Designing a minibinder against shikimate kinase

A lysine at the end of a glycine-rich loop is the most distinctive residue of this site on shikimate kinase from Brucella abortus. Around it lie charged side chains and hydrophobic patches, and facing it is a helical minibinder of 78 residues. All structures and outcomes here are computed, and none is measured.

Target: MSGTNKQTNLHRQTETIRQLLGSKVVVLVGLMGAGKSTIGRKVANMLNLPFKDADTEIETVSRMTVAELFEAYGEVEFRDLERRVILRLLDDGPMVLATGGGAYMNAETRAAIAEAGISIWINADLDVLMERVSRRQNRPLLRNSDPRGVMQRLMDERYPVYALAELHLMTRDEKKEVIAAELIEVLAAHLEKEQAASAG

Starting binder: DDDDDDRRRRDDDDDDDEEEEREDAIDELEEYREEVFELMVFFPRNPDKLSKEEEREIMRAAVEIQRPIRRLRERLQQ

Folding the sequences together gives this model.
């Protein structure tokens, strides 16, 4: 069974997760461009779990886009709504939940995730993030800014906090299916380790 | 590109490929929405670089970009 039987291992790992996850929410955190939605949806499909995006849920309950909410009500009110939506979703597990880049910065949100879920930092280095942003060249906001400097500043501010996540997954220039399978492996190993610790 | 076995699953692969392409498109729209929003959040916290009027113009453009993205995502999810 040398690693050539990856599909059998993936099947076993997904079954392990389904057996051990319970009602916990798998919460993906990380900076914009890290691939949280793509990776999260693929992982949810592999696990036969719902996938939700917190910003989409915010837009559903408010009937406004997140940009409209921020423009109309400002950052403080937006972050309060964001926190409340995430806390409610944490009660509706199991699921895979992708969060906006700023959601994990709130300490109450982090504490709730630690209680009801498993946080996974989808970690991308600057070159990976910039390559993905550069594919979208005709964006008005980026044409008049220093996009690399903006991204670096967000990384400097946020990566120390994302590092508080229980699990870390490095993304790279690779097929999203490969990255999703790595997430499954890391998650299954984590749950097995927790089970062994409580039995012992 | 070392996917030399994909040719043998053509009929099933066609249905899976269409679903995967649609899901990838939805995911790209969600990533773009987030990117635009996070940059919108960045500029008010860094006002030394822009006038208040320039800041408002950028925020308004972000709002205008996200509405078509939302509509396209909704159509793709049908």

Each design changes the binder and is compared with the parent sequence, meaning the best one so far.

The first design, D27S/E31H/E34D, lowers predicted affinity. In the starting binder's second helix, D27 forms a salt bridge with target R41, E31 hydrogen-bonds to the backbone of target G33, and E34 pairs with target K36. The variant has no reliable placement, and the changes cannot be judged separately.

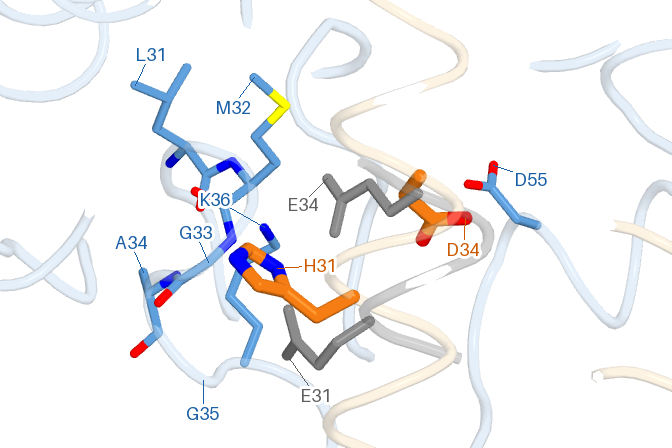
E34D and E31H overlaid on the earlier pose near target G33 and K36, with old side chains gray, new ones orange and target residues blue. Only one of the repeated predictions is pictured each time, with dashes for its possible hydrogen bonds; some don't hold up in repeat predictions, and the text doesn't count them.

With D27L, predicted affinity increases greatly. Aspartate lies against target T38 and pairs with R41, whereas leucine rests on target S37, T38 and R41. Covering this surface appears to be worth more than the salt bridge. This becomes the parent sequence.

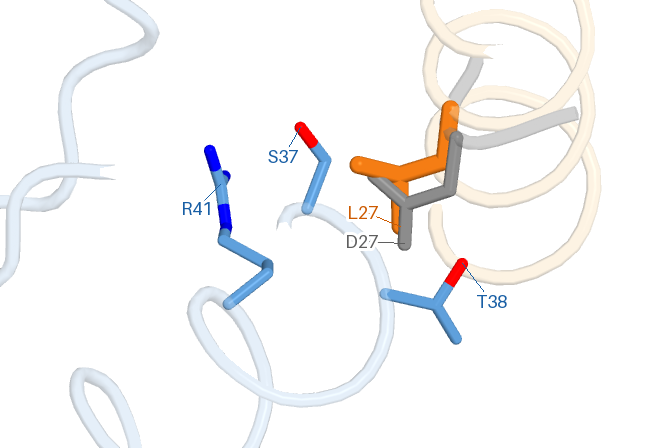
D27L beside target S37, T38 and R41.

R70T, in the third helix, is computed to be strongly unfavorable. Arginine hydrogen-bonds to the backbone of target R63 and leans on T65. Threonine only grazes T65, probably being too short to reach across to this target loop.

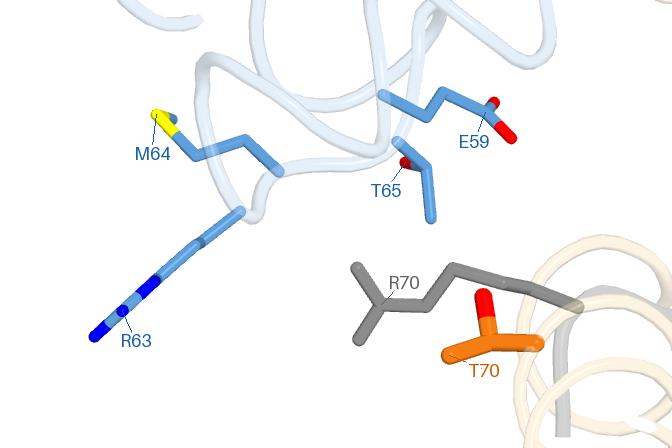
R70T with target R63, M64 and T65.

Predicted affinity decreases sharply with Q66I. This third-helix glutamine hydrogen-bonds to target T65 and the backbone of A67. An isoleucine side chain can do neither, which may contribute to the uncertain placement of this design.

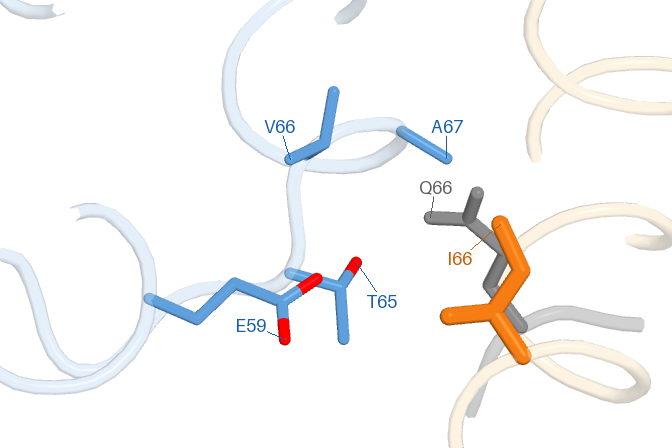
Q66I near target T65, V66 and A67.

L39G is computed to be very unfavorable. The leucine, in the second helix, nestles against target L141 and L142, and with glycine no dependable complex emerges. Glycine removes hydrophobic surface and tends to destabilize helices, so either effect could be responsible.

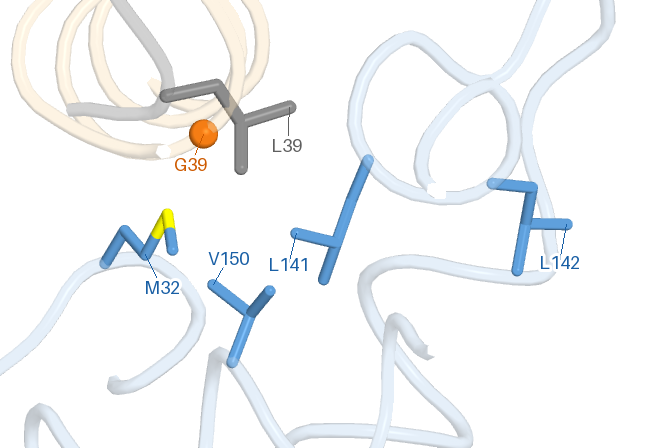
L39G among target M32, L141, L142 and V150.

For I65R, predicted affinity decreases. Isoleucine touches target L141 from the third helix, while arginine finds no lasting partner. A charged side chain seems poorly suited to this nonpolar spot.

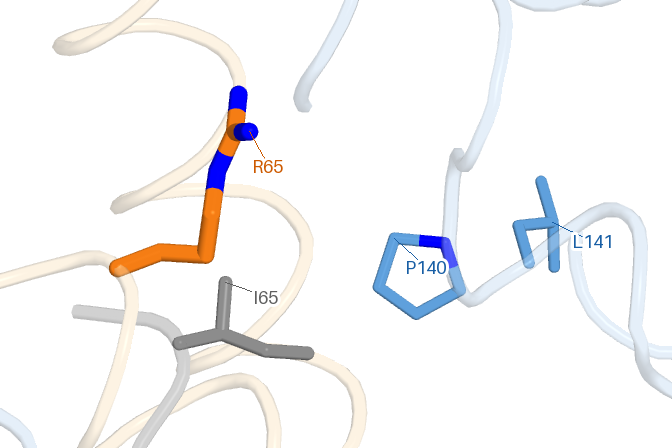
I65R beside target P140 and L141.

E30M/E31A/E34R brings a large decrease in predicted affinity. In the parent sequence, E30 sits near the like charge of target D53, E31 bonds with target T38 and R136, and E34 pairs with target K36. The variant cannot be placed with confidence. Arginine facing lysine is a plausible problem, but no change is isolated.

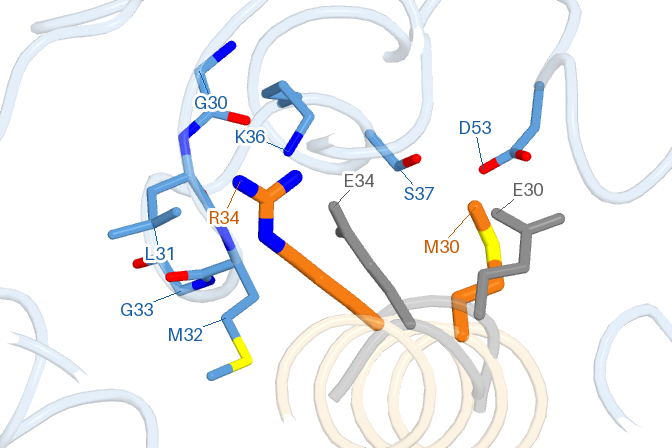
E34R and E30M overlaid on the earlier pose, with target K36, S37 and D53.

L27S/Y32E/E35I is computed to be favorable. Serine keeps leucine's contact with target S37 and T38 and hydrogen-bonds to R41. At binder position 32, tyrosine's bond to the backbone of target N138 gives way to a glancing contact with R136. At position 35, isoleucine gives up the salt bridge to target R136 but still lies against it, M32 and V133, a largely hydrophobic setting. The changes share the credit, and all pass into the new parent sequence.

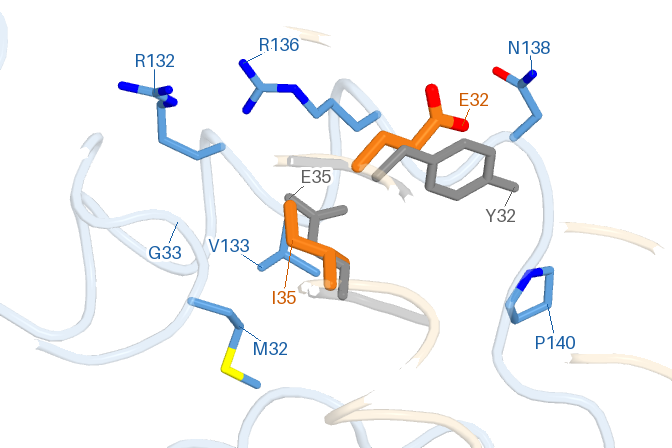
E35I and Y32E with target M32, V133, R136 and N138.

Predicted affinity decreases steeply with E30Q. Glutamate pairs with target R41 and hydrogen-bonds to S37 and T56. Glutamine bonds to R41 and T56 but loses the charge pairing and the bond to S37. Attraction to R41 apparently outweighs repulsion from nearby target D53.

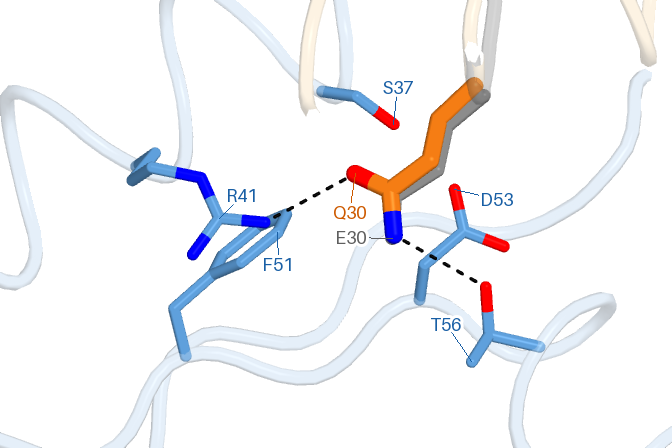
E30Q among target S37, R41, D53 and T56.

E34D alone is computed to be highly unfavorable, leaving the binder's placement uncertain. Glutamate reaches both target K36 and the backbone of G101. Aspartate has the same charge but is one carbon shorter, which suggests that reach matters here.

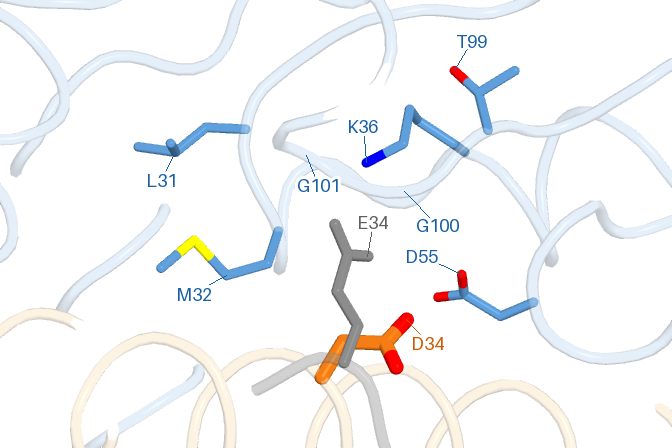
E34D near target K36, G100 and G101.

With R33I, predicted affinity again decreases greatly. From the second helix, arginine forms salt bridges with target D53 and E59 and a hydrogen bond with T56. Isoleucine offers this acidic patch neither charge nor hydrogen bonds, a likely reason that no reliable complex is found.

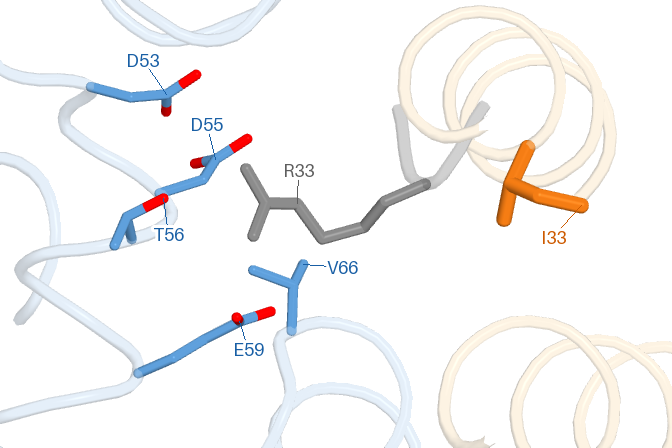
R33I facing target D53, D55, T56 and E59.

E30Y is computed to be strongly unfavorable, with no trustworthy binding geometry. Like glutamine, tyrosine lacks the negative charge that pairs with target R41, and its ring may also crowd the site.

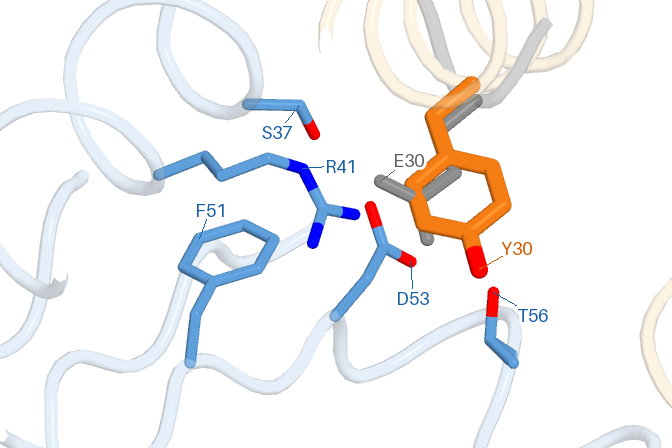
E30Y with target S37, R41, F51 and D53.

F43L increases predicted affinity. In the second helix, both side chains rest on target L141 and V150, so the local contacts do not explain the gain. Elsewhere, binder E28 trades target R136 for R132 and R135, and binder E30 loses its hydrogen bonds to target S37 and T56. This is now the parent sequence.

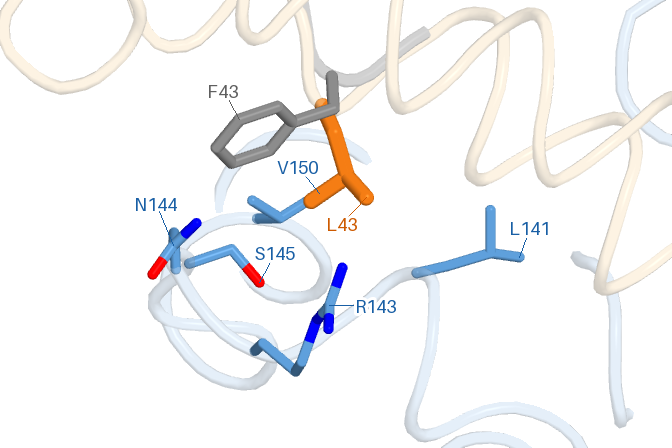
F43L beside target L141 and V150.

The loop change K49L is computed to be unfavorable. Lysine merely brushes target D146, while leucine settles against target V150 and R153. However, binder E28 reverts from target R132 and R135 to R136, so the added contact may come at a cost elsewhere.

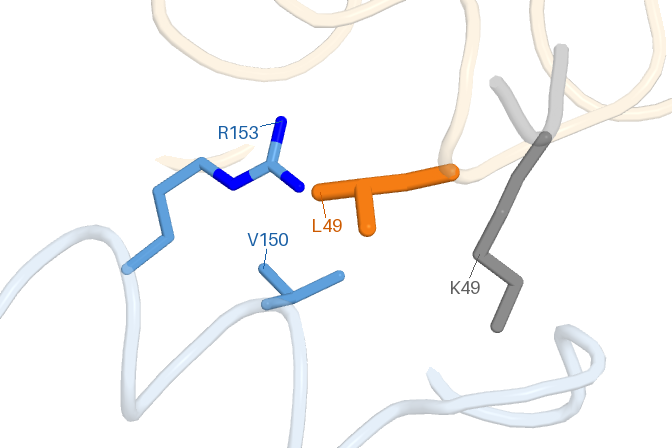
K49L with target V150 and R153, the old binder overlaid on the new pose.

Predicted affinity decreases for K49Y/A62P/R73H. Tyrosine has no persistent target contact. Proline sits closer against target L141 than alanine does but may distort the third helix. Histidine exchanges arginine's salt bridge with target E59 for contact with T56. Their individual effects are unresolved.

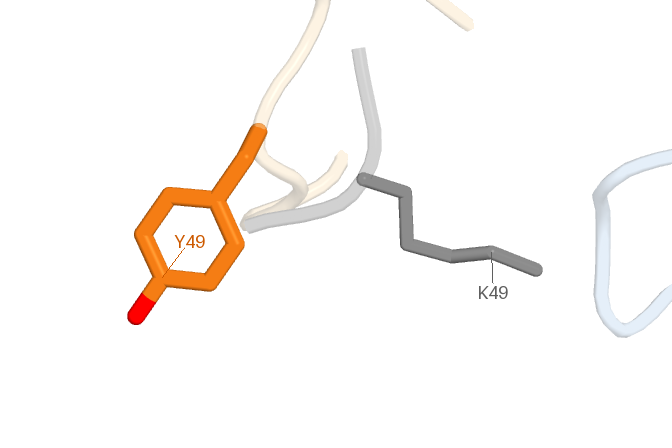
K49Y, with the old binder overlaid on the new pose and no target residue close enough to draw.

E31S/M40D/V63W is computed to be very unfavorable, and its placement is unreliable. Binder E31 hydrogen-bonds to the backbone of target K36, S37 and T38, while binder M40 and V63 cover the target helix around A67 and E71. Shortening the first, charging the second and enlarging the third could each do harm.

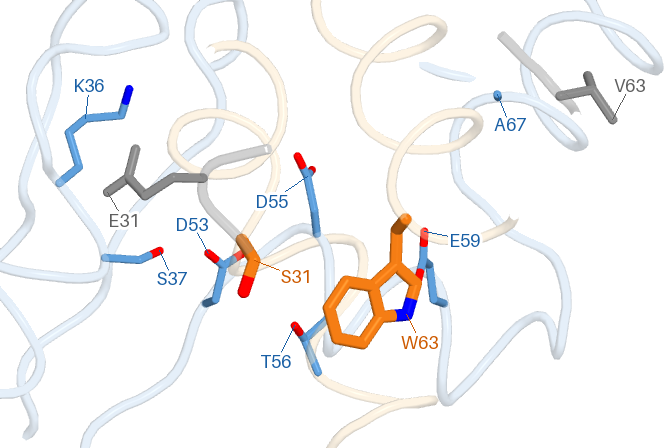
E31S and V63W overlaid on the earlier pose, with target K36, S37 and A67.

M59R leaves predicted affinity about the same. Methionine, in the third helix, lies against target F70 and E71. Arginine loses F70 but forms a salt bridge with E71, apparently an even trade. The parent sequence is retained.

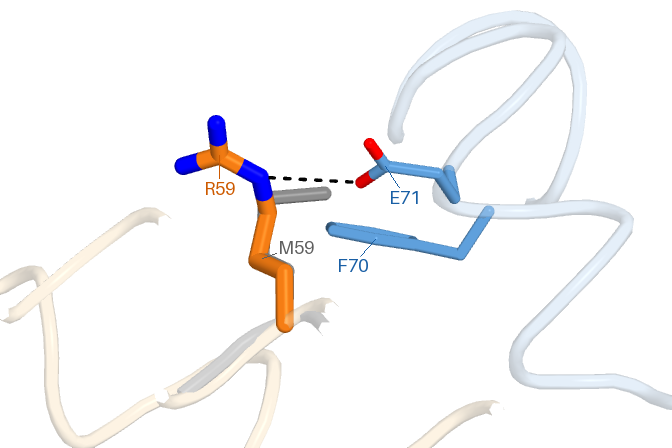
M59R beside target F70 and E71.

Q66I, made on the current parent sequence, is computed to be roughly neutral and is not carried forward. Isoleucine loses glutamine's hydrogen bonds but stays against target T65 and A67. The same change was very costly earlier, so these bonds cannot be essential in every background. The contacts do not explain the difference.

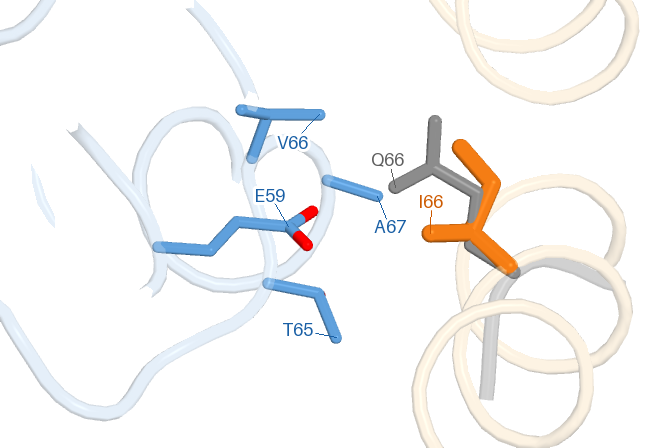
Q66I with target E59, T65, V66 and A67.

The best design overall carries D27S/Y32E/E35I/F43L. Its modelled interface is confident, and its predicted affinity is far above that of the start.

Final binder: DDDDDDRRRRDDDDDDDEEEEREDAISELEEEREIVFELMVFLPRNPDKLSKEEEREIMRAAVEIQRPIRRLRERLQQ

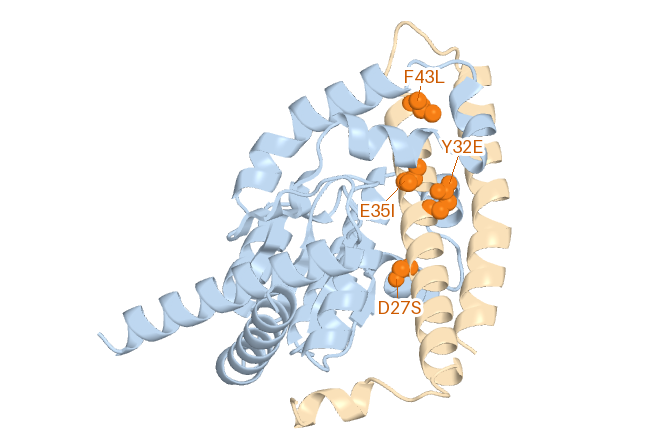
The final complex, with the target pale blue, the binder pale orange and side chains that differ from the start as orange spheres.

For this target, the predictions favor a second helix with precisely placed charges: binder E30 against target R41, binder R33 against target D53 and E59, and binder E34 against target K36. Binder E31 also bonds to the target backbone from K36 to T38, though it is never changed alone. Position 27 does well uncharged, as leucine or, alongside E32 and I35, as serine.

The predictions also favor hydrophobic side chains around target L141, supplied by binder L39, L43 and I65, and a long arginine at binder position 70 to reach the backbone of target R63. Binder position 59 accepts methionine or arginine, while glutamine is the safer choice at 66. They argue against neutralizing binder E30 or R33, shortening E34 or R70, placing glycine at 39 or arginine at 65, and adding leucine at 49 just to gain contact.